# Designing a minibinder for a phage tail E family protein

The target is a phage tail E family protein from Burkholderiales.

Target sequence: MTDTADTTSATTETSTSTPPALPPHTVTLDTPIQRGSQTVTHVTLRRPLSGELRGLSLASLLQLDVAQLQMLLPRITAPLLTRAEIDQLDPADLVQLGVEVTGFFLTKADRLPLSPTA

Starting binder: SPERLELKAAYILFKIMAAIHELEKEKRRAPPEMKEIYEELIESLKEDLEEQKERALKLIREGNYEELSRLVRIFRRRLIEKFERFRERLREAA

In silico complex, binder last:
């Protein structure tokens, strides 16, 4: 597989200083993650594999117990986040990541446009 | 499939939580005369979140996926209608 051009765009786009649009499935963190002199402000998710989803307890997700998300996220984030970093995420940021994870497997018709503006 | 239906339910609950957070941020920046419009939706969504979480979990525990499907569909529609009414109130107040 030598198609490194536009199909691995998440890495390419994170190398640009001010992209006008973020990659799909990107969360802008309310509370950026500090990595010494660097700060992670945006996290992009790849689509989880079906086996990775089968490991999730959906009953736990419905109780808004995010432990299952915290176990999945280190495998699918770009940049890759450590479990320690994920455990320290602002709860609002973790909720947004939960929206993205659960949304990967929904049709366009299932999506909810719950924004203050149309 | 029961797994996909449970994912839909979880998605809706996370969406409500994210929406509440965004509405609270917008309310802080809103003019005083508009804050009540935000607050009414926020409180309505908080009530929906607790009620629908409990109902969905009960139905899953009972294996009643036909009723869970109905719950998900009706609740989704009601949320969309709530936000449409909210947007209309904002436009009228602006």
């Amino acid at each position: 597989m030598t198609d490194t051009a536009d199909t691995t765009s998440a890495t390419t786009e994170t190398s640009t200083s001010t992209p006008p649009a973020l990659p799909p499935h990107t969360v802008t963190l309310d509370t950026p993650i500090q990595r010494g002199s660097q700060t992670v402000t945006h996290v992009t998710l790849r689509r989880p594999l079906s086996g990775e989803l089968r490991g999730l307890s959906l009953a736990s997700l419905l109780q808004l117990d995010v432990a299952q998300l915290q176990m999945l996220l280190p495998r699918i984030t770009a940049p890759l986040l450590t479990r320690a970093e994920i455990d320290q995420l602002d709860p609002a940021d973790l909720v947004q990541l939960g929206v993205e994870v659960t949304g990967f497997f929904l049709t366009k018709a299932d999506r909810l446009p719950l924004s203050p503006t149309a | 499939s029961p797994e996909r239906l449970e994912l839909k339910a979880a998605y809706i609950l996370f969406k409500i939580m994210a929406a509440i957070h965004e509405l609270e941020k917008e309310k802080r920046r809103a003019p005083p005369e508009m804050k009540e419009i935000y607050e009414e939706l926020i409180e309505s969504l908080k009530e929906d979140l607790e009620e629908q979480k409990e109902r969905a979990l009960k139905l899953i525990r009972e294996g009643n996926y036909e009723e869970l499907s109905r719950l998900v569909r009706i609740f989704r529609r009601r949320l969309i209608e709530k936000f449409e009414r909210f947007r209309e109130r904002l436009r009228e107040a602006a």

All structures and binding effects here are computed predictions, not measurements.

## Design 1

The binder mutations Ala10→Arg, Arg55→Glu and Leu57→Glu are together predicted to be very harmful. Ala10 in helix 1 and Leu57 in helix 2 originally rest against the target's Leu62. Arg10 only grazes it, Glu57 loses steady contact, and position 55 has none before or after. Charged side chains probably make poor neighbors for this leucine. The starting binder remains the current lead.

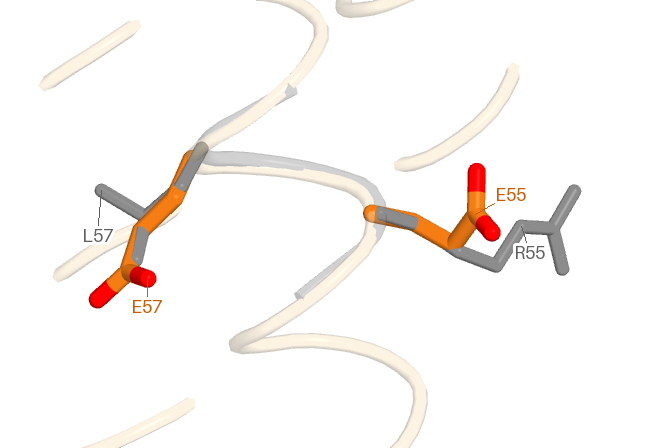
Leu57→Glu and Arg55→Glu, with the old binder overlaid on the new pose: old side chains are gray, new ones orange, and target residues blue, though none is near enough to appear here. Only one of the repeated predictions is pictured each time, with dashes for its possible hydrogen bonds; the text follows the consensus of the predictions, so the two can differ.

## Design 2

With Phe14→Val, Arg76→Lys and Arg87→Leu, the design is predicted to bind far more weakly. Phe14, in helix 1, fills a hydrophobic patch formed by the target's Leu61, Leu64, Leu69, Val95, Gly98, Val99 and Thr102. Valine reaches only Val95 and Val99. In helix 3, Lys76 keeps only part of arginine's hydrogen bonding to the target backbone, and Leu87 keeps none. Both kinds of loss could contribute.

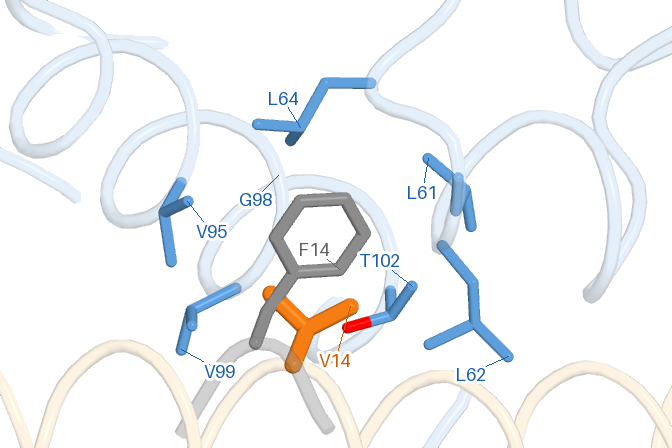
Phe14→Val among target residues including Leu61, Leu64, Val95 and Val99.

## Design 3

Combining Glu6→Met, Lys8→Val and Ala10→Val is predicted to be strongly harmful. In the current lead, these helix 1 positions meet the target's Leu58, Asp110 and Leu62, respectively. The variant cannot be placed reliably, so its contacts are unknown. Valine's branched side chain generally suits helices poorly, which may play a part.

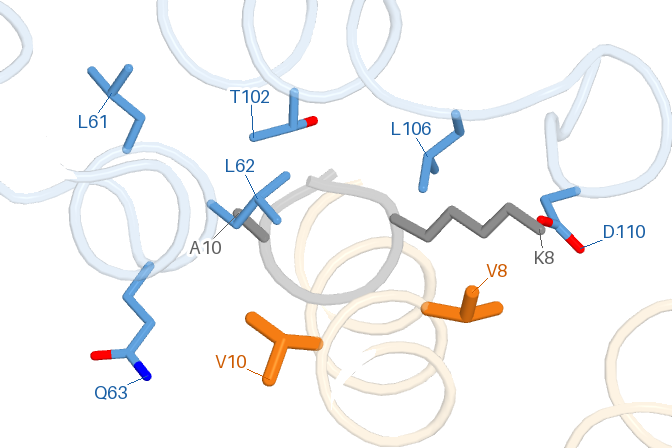
Lys8→Val and Ala10→Val near the target's Leu61, Leu62, Leu106 and Asp110.

## Design 4

Arg4→Tyr, Glu6→Met and Lys15→Gln give a design that is predicted to bind more tightly. It becomes the current lead, carrying all three helix 1 mutations forward.

Arg4 only brushes the target's Phe105, whereas Tyr4 lies against its Leu106 and hydrogen-bonds to its Thr107 and Asp110. A ring tipped with a hydroxyl suits such a mixed surface. Met6 extends glutamate's contact with target Leu58 to Ala59 and Leu62, matching nonpolar with nonpolar. Gln15 retains lysine's hydrogen bond to the target's Leu112 backbone, while its packing moves from Leu112 to Leu114. No single mutation can be credited.

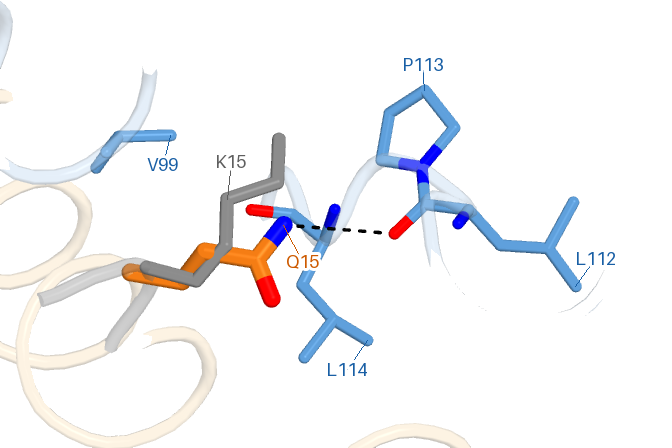
Lys15→Gln beside the target's Val99, Leu112, Pro113 and Leu114.

## Design 5

The helix 3 mutations Arg76→Leu, Phe83→Tyr and Arg87→Gln are predicted to be very harmful. Leu76 still touches the target's Leu112, and Tyr83 adds hydrogen bonds to the target backbone at Ser115 and Pro116. However, Gln87 gives up arginine's bonds to those same residues and scarcely reaches the loop. The new hydroxyl apparently cannot offset the losses, which also include Met6's contact with target Leu58.

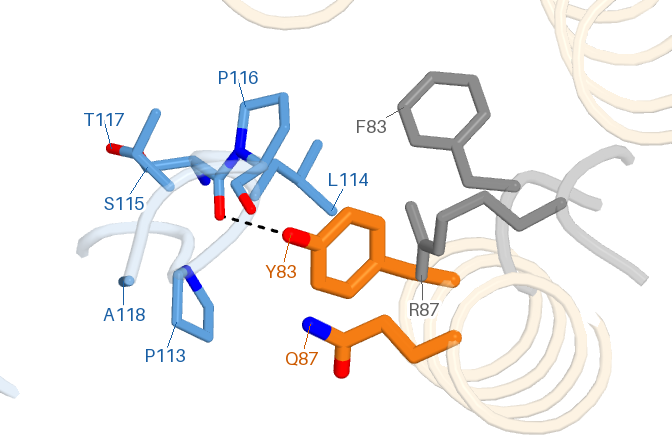
Phe83→Tyr and Arg87→Gln along the target's Pro113 to Ala118.

## Design 6

A design carrying Ala9→Leu, Tyr11→Phe and Glu22→Leu is predicted to bind much more weakly. In the current lead, Ala9 hardly meets the target, Tyr11 hydrogen-bonds to the target's Arg111 backbone, and Glu22 bonds to its Ser115 and Thr117. No dependable arrangement emerges for the variant, but neither phenylalanine nor leucine can make such side-chain bonds, a plausible cost.

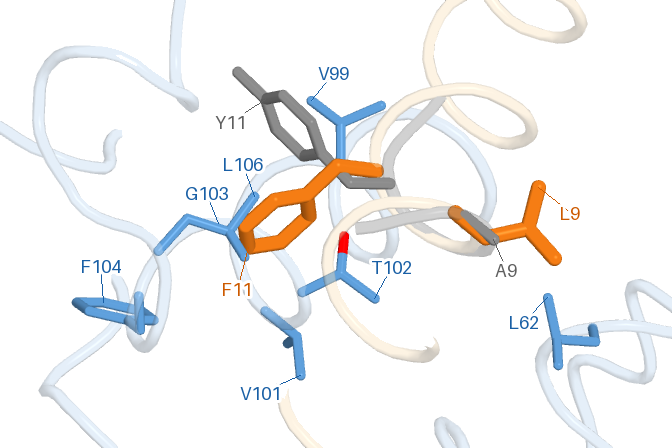
Tyr11→Phe and Ala9→Leu, overlaid on the earlier pose, near the target's Leu62, Val99, Thr102 and Leu106.

## Design 7

Together, Glu22→Leu, Leu49→Asn and Phe83→Leu are predicted to be highly harmful. Leu22 stays against the target's Pro116 but loses glutamate's hydrogen bonds. Asn49, in helix 2, largely withdraws from target Leu64. Where Phe83 covers the target's Leu114 to Pro116, Leu83 only skims Leu114. Thinner contact at all three sites probably adds up.

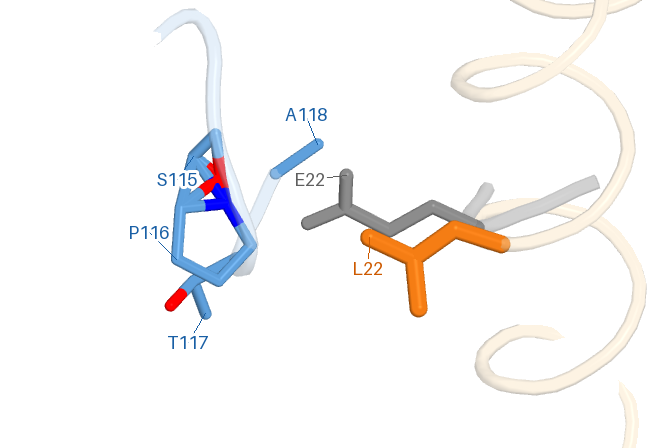
Glu22→Leu beside the target's Ser115, Pro116, Thr117 and Ala118.

## Design 8

Introducing Ala10→Thr, Glu22→Met and Leu23→His is predicted to weaken binding greatly. The current lead sets Ala10 against the target's Leu61 and Leu62, and Leu23 against its Pro116. The mutations make both nonpolar positions more polar and remove Glu22's hydrogen-bonding carboxylate. This mismatch is only a possible cause, since the variant's placement is uncertain.

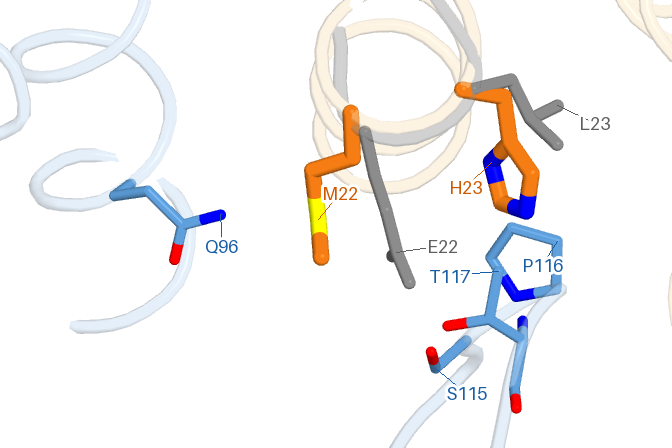
Glu22→Met and Leu23→His, overlaid on the earlier pose, with the target's Gln96, Ser115, Pro116 and Thr117.

## Design 9

With Phe14→Leu, Gln15→Lys and Leu57→Met, the design is predicted to bind far more weakly. Of the broad target patch under Phe14, leucine retains only Leu64. Met57 loses hold of the target's Leu62 and Gln63, and the binder shifts. Lys15 gains a salt bridge to target Glu100, but this seems too little to replace the lost packing.

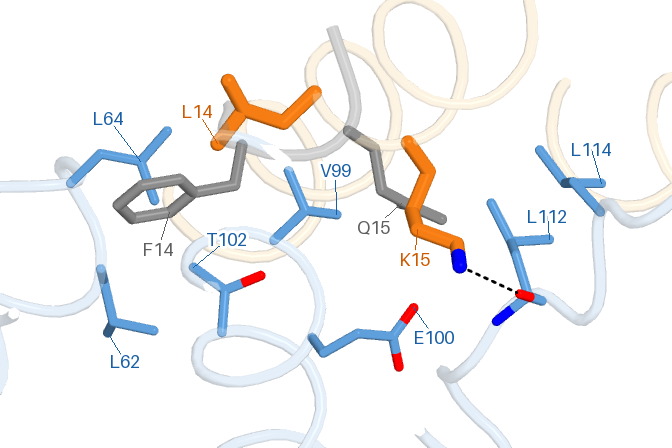
Phe14→Leu and Gln15→Lys near the target's Leu64, Val99, Glu100 and Leu112.

## Design 10

The combination Lys8→Met, Met17→Ala and His21→Phe is predicted to be helpful. This design becomes the current lead, and all three helix 1 mutations are kept.

Met8 packs against the target's Leu106 and Asp110 as lysine does, so the lost salt bridge to Asp110 appears dispensable here. Ala17 keeps contact with target Val95 but no longer reaches Leu64. Phe21 retains histidine's contacts with the target's Ala92 and Val95 and adds Pro91. A nonpolar ring plausibly suits that surface better, although its contribution is not isolated.

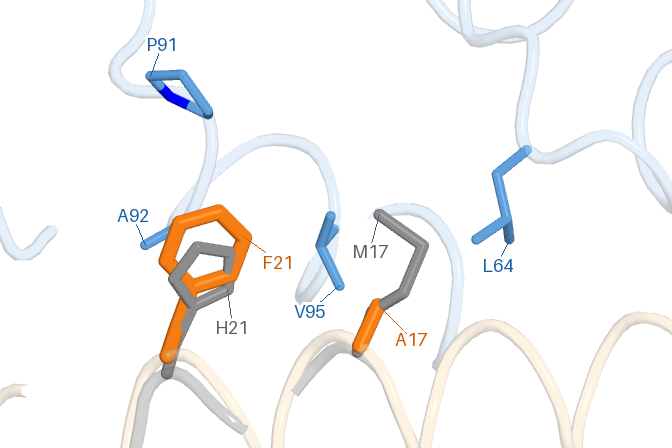
His21→Phe and Met17→Ala with the target's Leu64, Pro91, Ala92 and Val95.

## Design 11

Leu13→Val, Phe14→Ile and Glu22→Ser are jointly predicted to be very harmful. Each shrinks a contacting side chain: Leu13 on target Leu62, Phe14 in the hydrophobic patch, and Glu22 on target Pro116 and Thr117. The new contacts cannot be trusted, but lost reach at position 14 would agree with the valine and leucine variants.

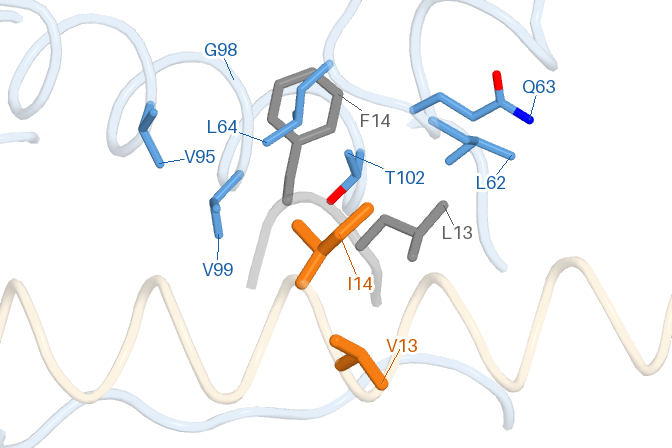
Phe14→Ile and Leu13→Val near the target's Leu62, Leu64, Val95 and Val99.

## Design 12

After Gln15→Arg, Phe21→Tyr and Glu22→Lys, the design is predicted to bind much more weakly. In the current lead, Gln15 and Glu22 hydrogen-bond to the target's Leu112 backbone and Thr117, respectively, while Phe21 covers a nonpolar surface. Added positive charge or the new hydroxyl might disturb these sites, but without a reliable structure the cause stays open.

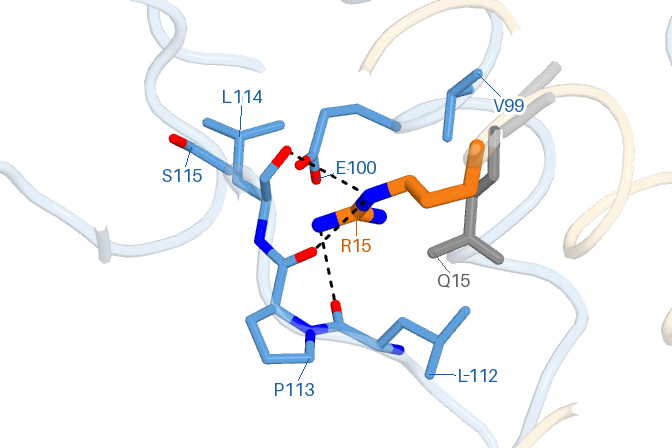
Gln15→Arg with the target's Val99, Glu100 and Leu112 to Ser115.

## Design 13

The mutations Ala10→Leu, Ile60→Glu and Arg76→Lys are predicted to be strongly harmful. The variant has no well-defined placement, so only the old contacts offer clues. Leucine may fit poorly where Ala10 meets the target's Leu61 and Leu62, Glu60 puts a charge near that same Leu62, and lysine may not reproduce Arg76's bond to the target's Asp110 backbone.

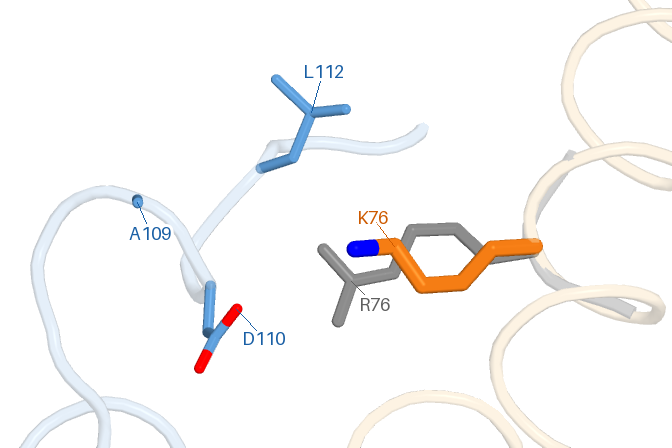
Arg76→Lys, overlaid on the earlier pose, beside the target's Ala109, Asp110 and Leu112.

## Design 14

Ala10→Gly, Leu23→Tyr and Phe83→Gln yield a design predicted to bind far more weakly. Glycine removes the methyl group facing the target's Leu61 and Leu62 and may loosen helix 1. Leu23 and Phe83 both normally touch target Pro116, and their replacements alter the shape and polarity around it. The modelled complex is too uncertain to confirm either explanation.

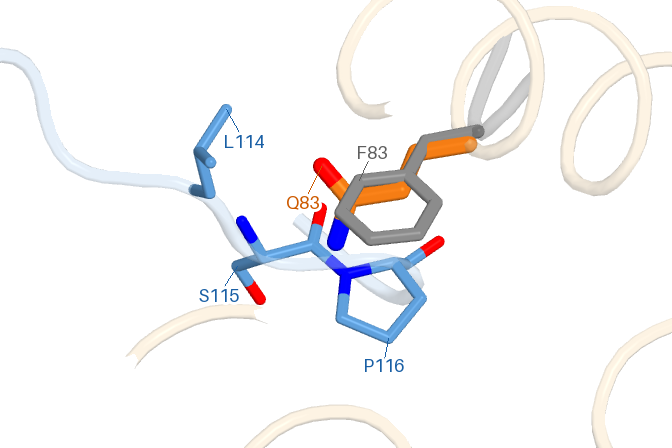
Phe83→Gln, overlaid on the earlier pose, with the target's Leu114, Ser115 and Pro116.

## Design 15

Combining Ala17→Phe, Arg76→Pro and Arg87→Tyr is predicted to be highly harmful. Phe17 adds contact with the target's Leu64, but both arginines' hydrogen bonds to the target backbone disappear. Pro76 rests on target Leu112, and Tyr87 only grazes target Pro116 and Ala118. The missing bonds, and proline's tendency to disrupt helices, probably outweigh the added packing.

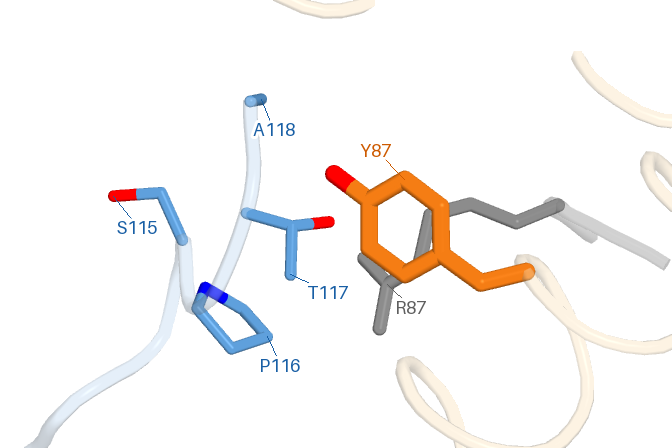
Arg87→Tyr alongside the target's Ser115 to Ala118.

## Design 16

With Ala10→Ile, Ala18→Ile and Glu22→Gln, binding is predicted to be much weaker. Ala10 sits against the target's Leu61 and Leu62, and Ala18 lightly touches its Val95, Gln96 and Val99. Isoleucines might keep helix 1 from settling there, whereas glutamine could in principle still bond to target Thr117. No trustworthy structure is available to check this.

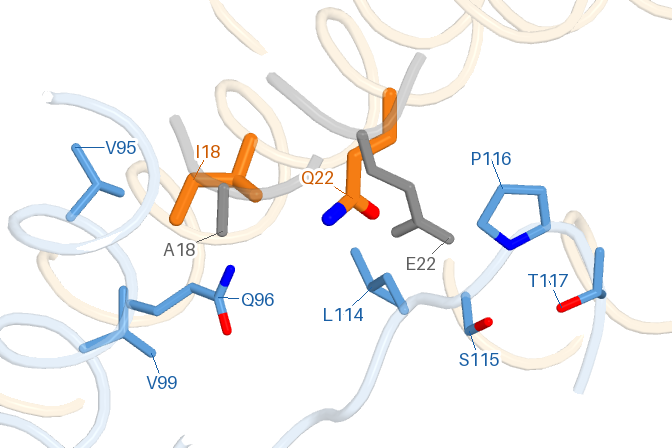
Glu22→Gln and Ala18→Ile near the target's Val95, Gln96, Pro116 and Thr117.

## Design 17

The design with Glu22→Leu, Glu26→Tyr and Phe83→Trp is predicted to bind more weakly. All three new side chains touch the target's Pro116, and Trp83 keeps phenylalanine's packing while adding a hydrogen bond to the target's Ser115 backbone. However, position 22 loses its bond to target Thr117, and the binder's Gln15 and Ala19 lose packing on the same loop. Keeping an aromatic residue at 83 may be why the setback is smaller than with leucine or glutamine there.

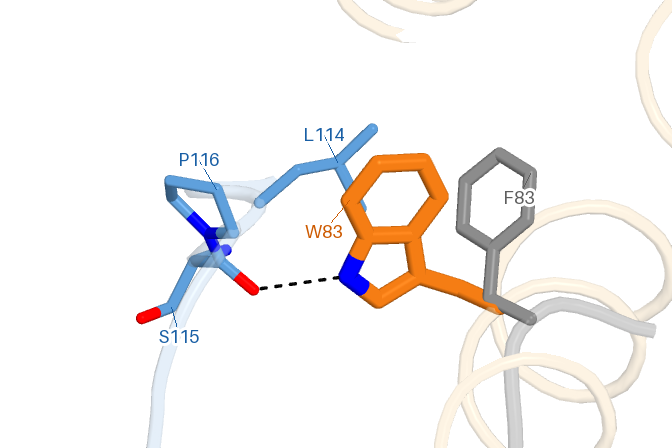
Phe83→Trp against the target's Leu114, Ser115 and Pro116.

## Design 18

Met6→Glu, Ala18→Val and Leu57→Thr are together predicted to be very harmful. In the current lead, Met6 covers the target's Leu58 and Leu62, and Leu57 meets its Leu62 and Gln63. More polar replacements probably suit these leucines less well, and valine, like isoleucine, may crowd position 18. The variant's own contacts remain unresolved.

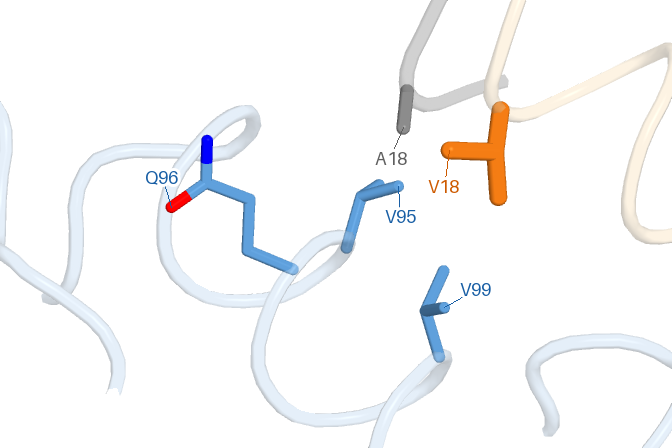
Ala18→Val near the target's Val95, Gln96 and Val99.

## What the target wants from a binder

Design 10 is the best overall. It carries Arg4→Tyr, Glu6→Met, Lys8→Met, Lys15→Gln, Met17→Ala and His21→Phe, and is predicted to bind far more tightly than the starting binder, with a confidently modelled interface.

Final binder: SPEYLMLMAAYILFQIAAAIFELEKEKRRAPPEMKEIYEELIESLKEDLEEQKERALKLIREGNYEELSRLVRIFRRRLIEKFERFRERLREAA

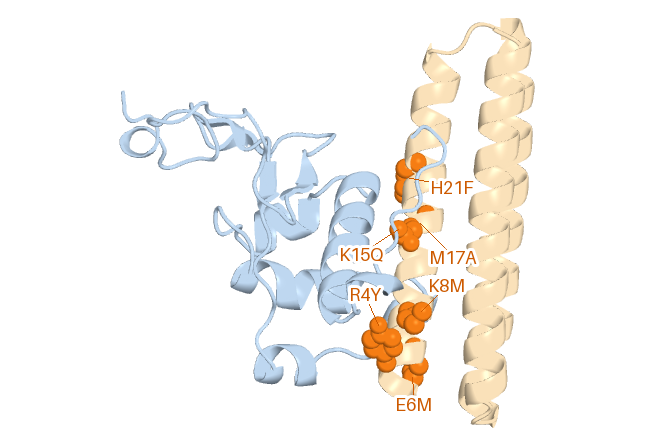
The final complex, with the target pale blue, the binder pale orange, and side chains that differ from the start as orange spheres.

Because mutations always come in groups, preferences at single positions are inferences. The predictions favor a largely nonpolar face on binder helix 1, centered on Phe14 in the target's hydrophobic patch, with Phe21 over target Pro91, Ala92 and Val95. They also favor surrounding target Leu62 with the binder's nonpolar Met6, Ala10, Leu13 and Leu57.

Along the target's C-terminal stretch, the favored side chains combine packing with hydrogen bonding. The binder's Tyr4, Tyr11, Gln15 and Glu22 supply bonds from helix 1, Arg76 and Arg87 reach the target backbone from helix 3, and Leu23 and an aromatic residue at 83 cover target Pro116.

The predictions argue against shrinking Phe14 or Phe83, replacing Ala10, enlarging Ala18, adding charge beside the target's Leu62, or giving up the hydrogen bonds of the binder's Glu22, Arg76 and Arg87.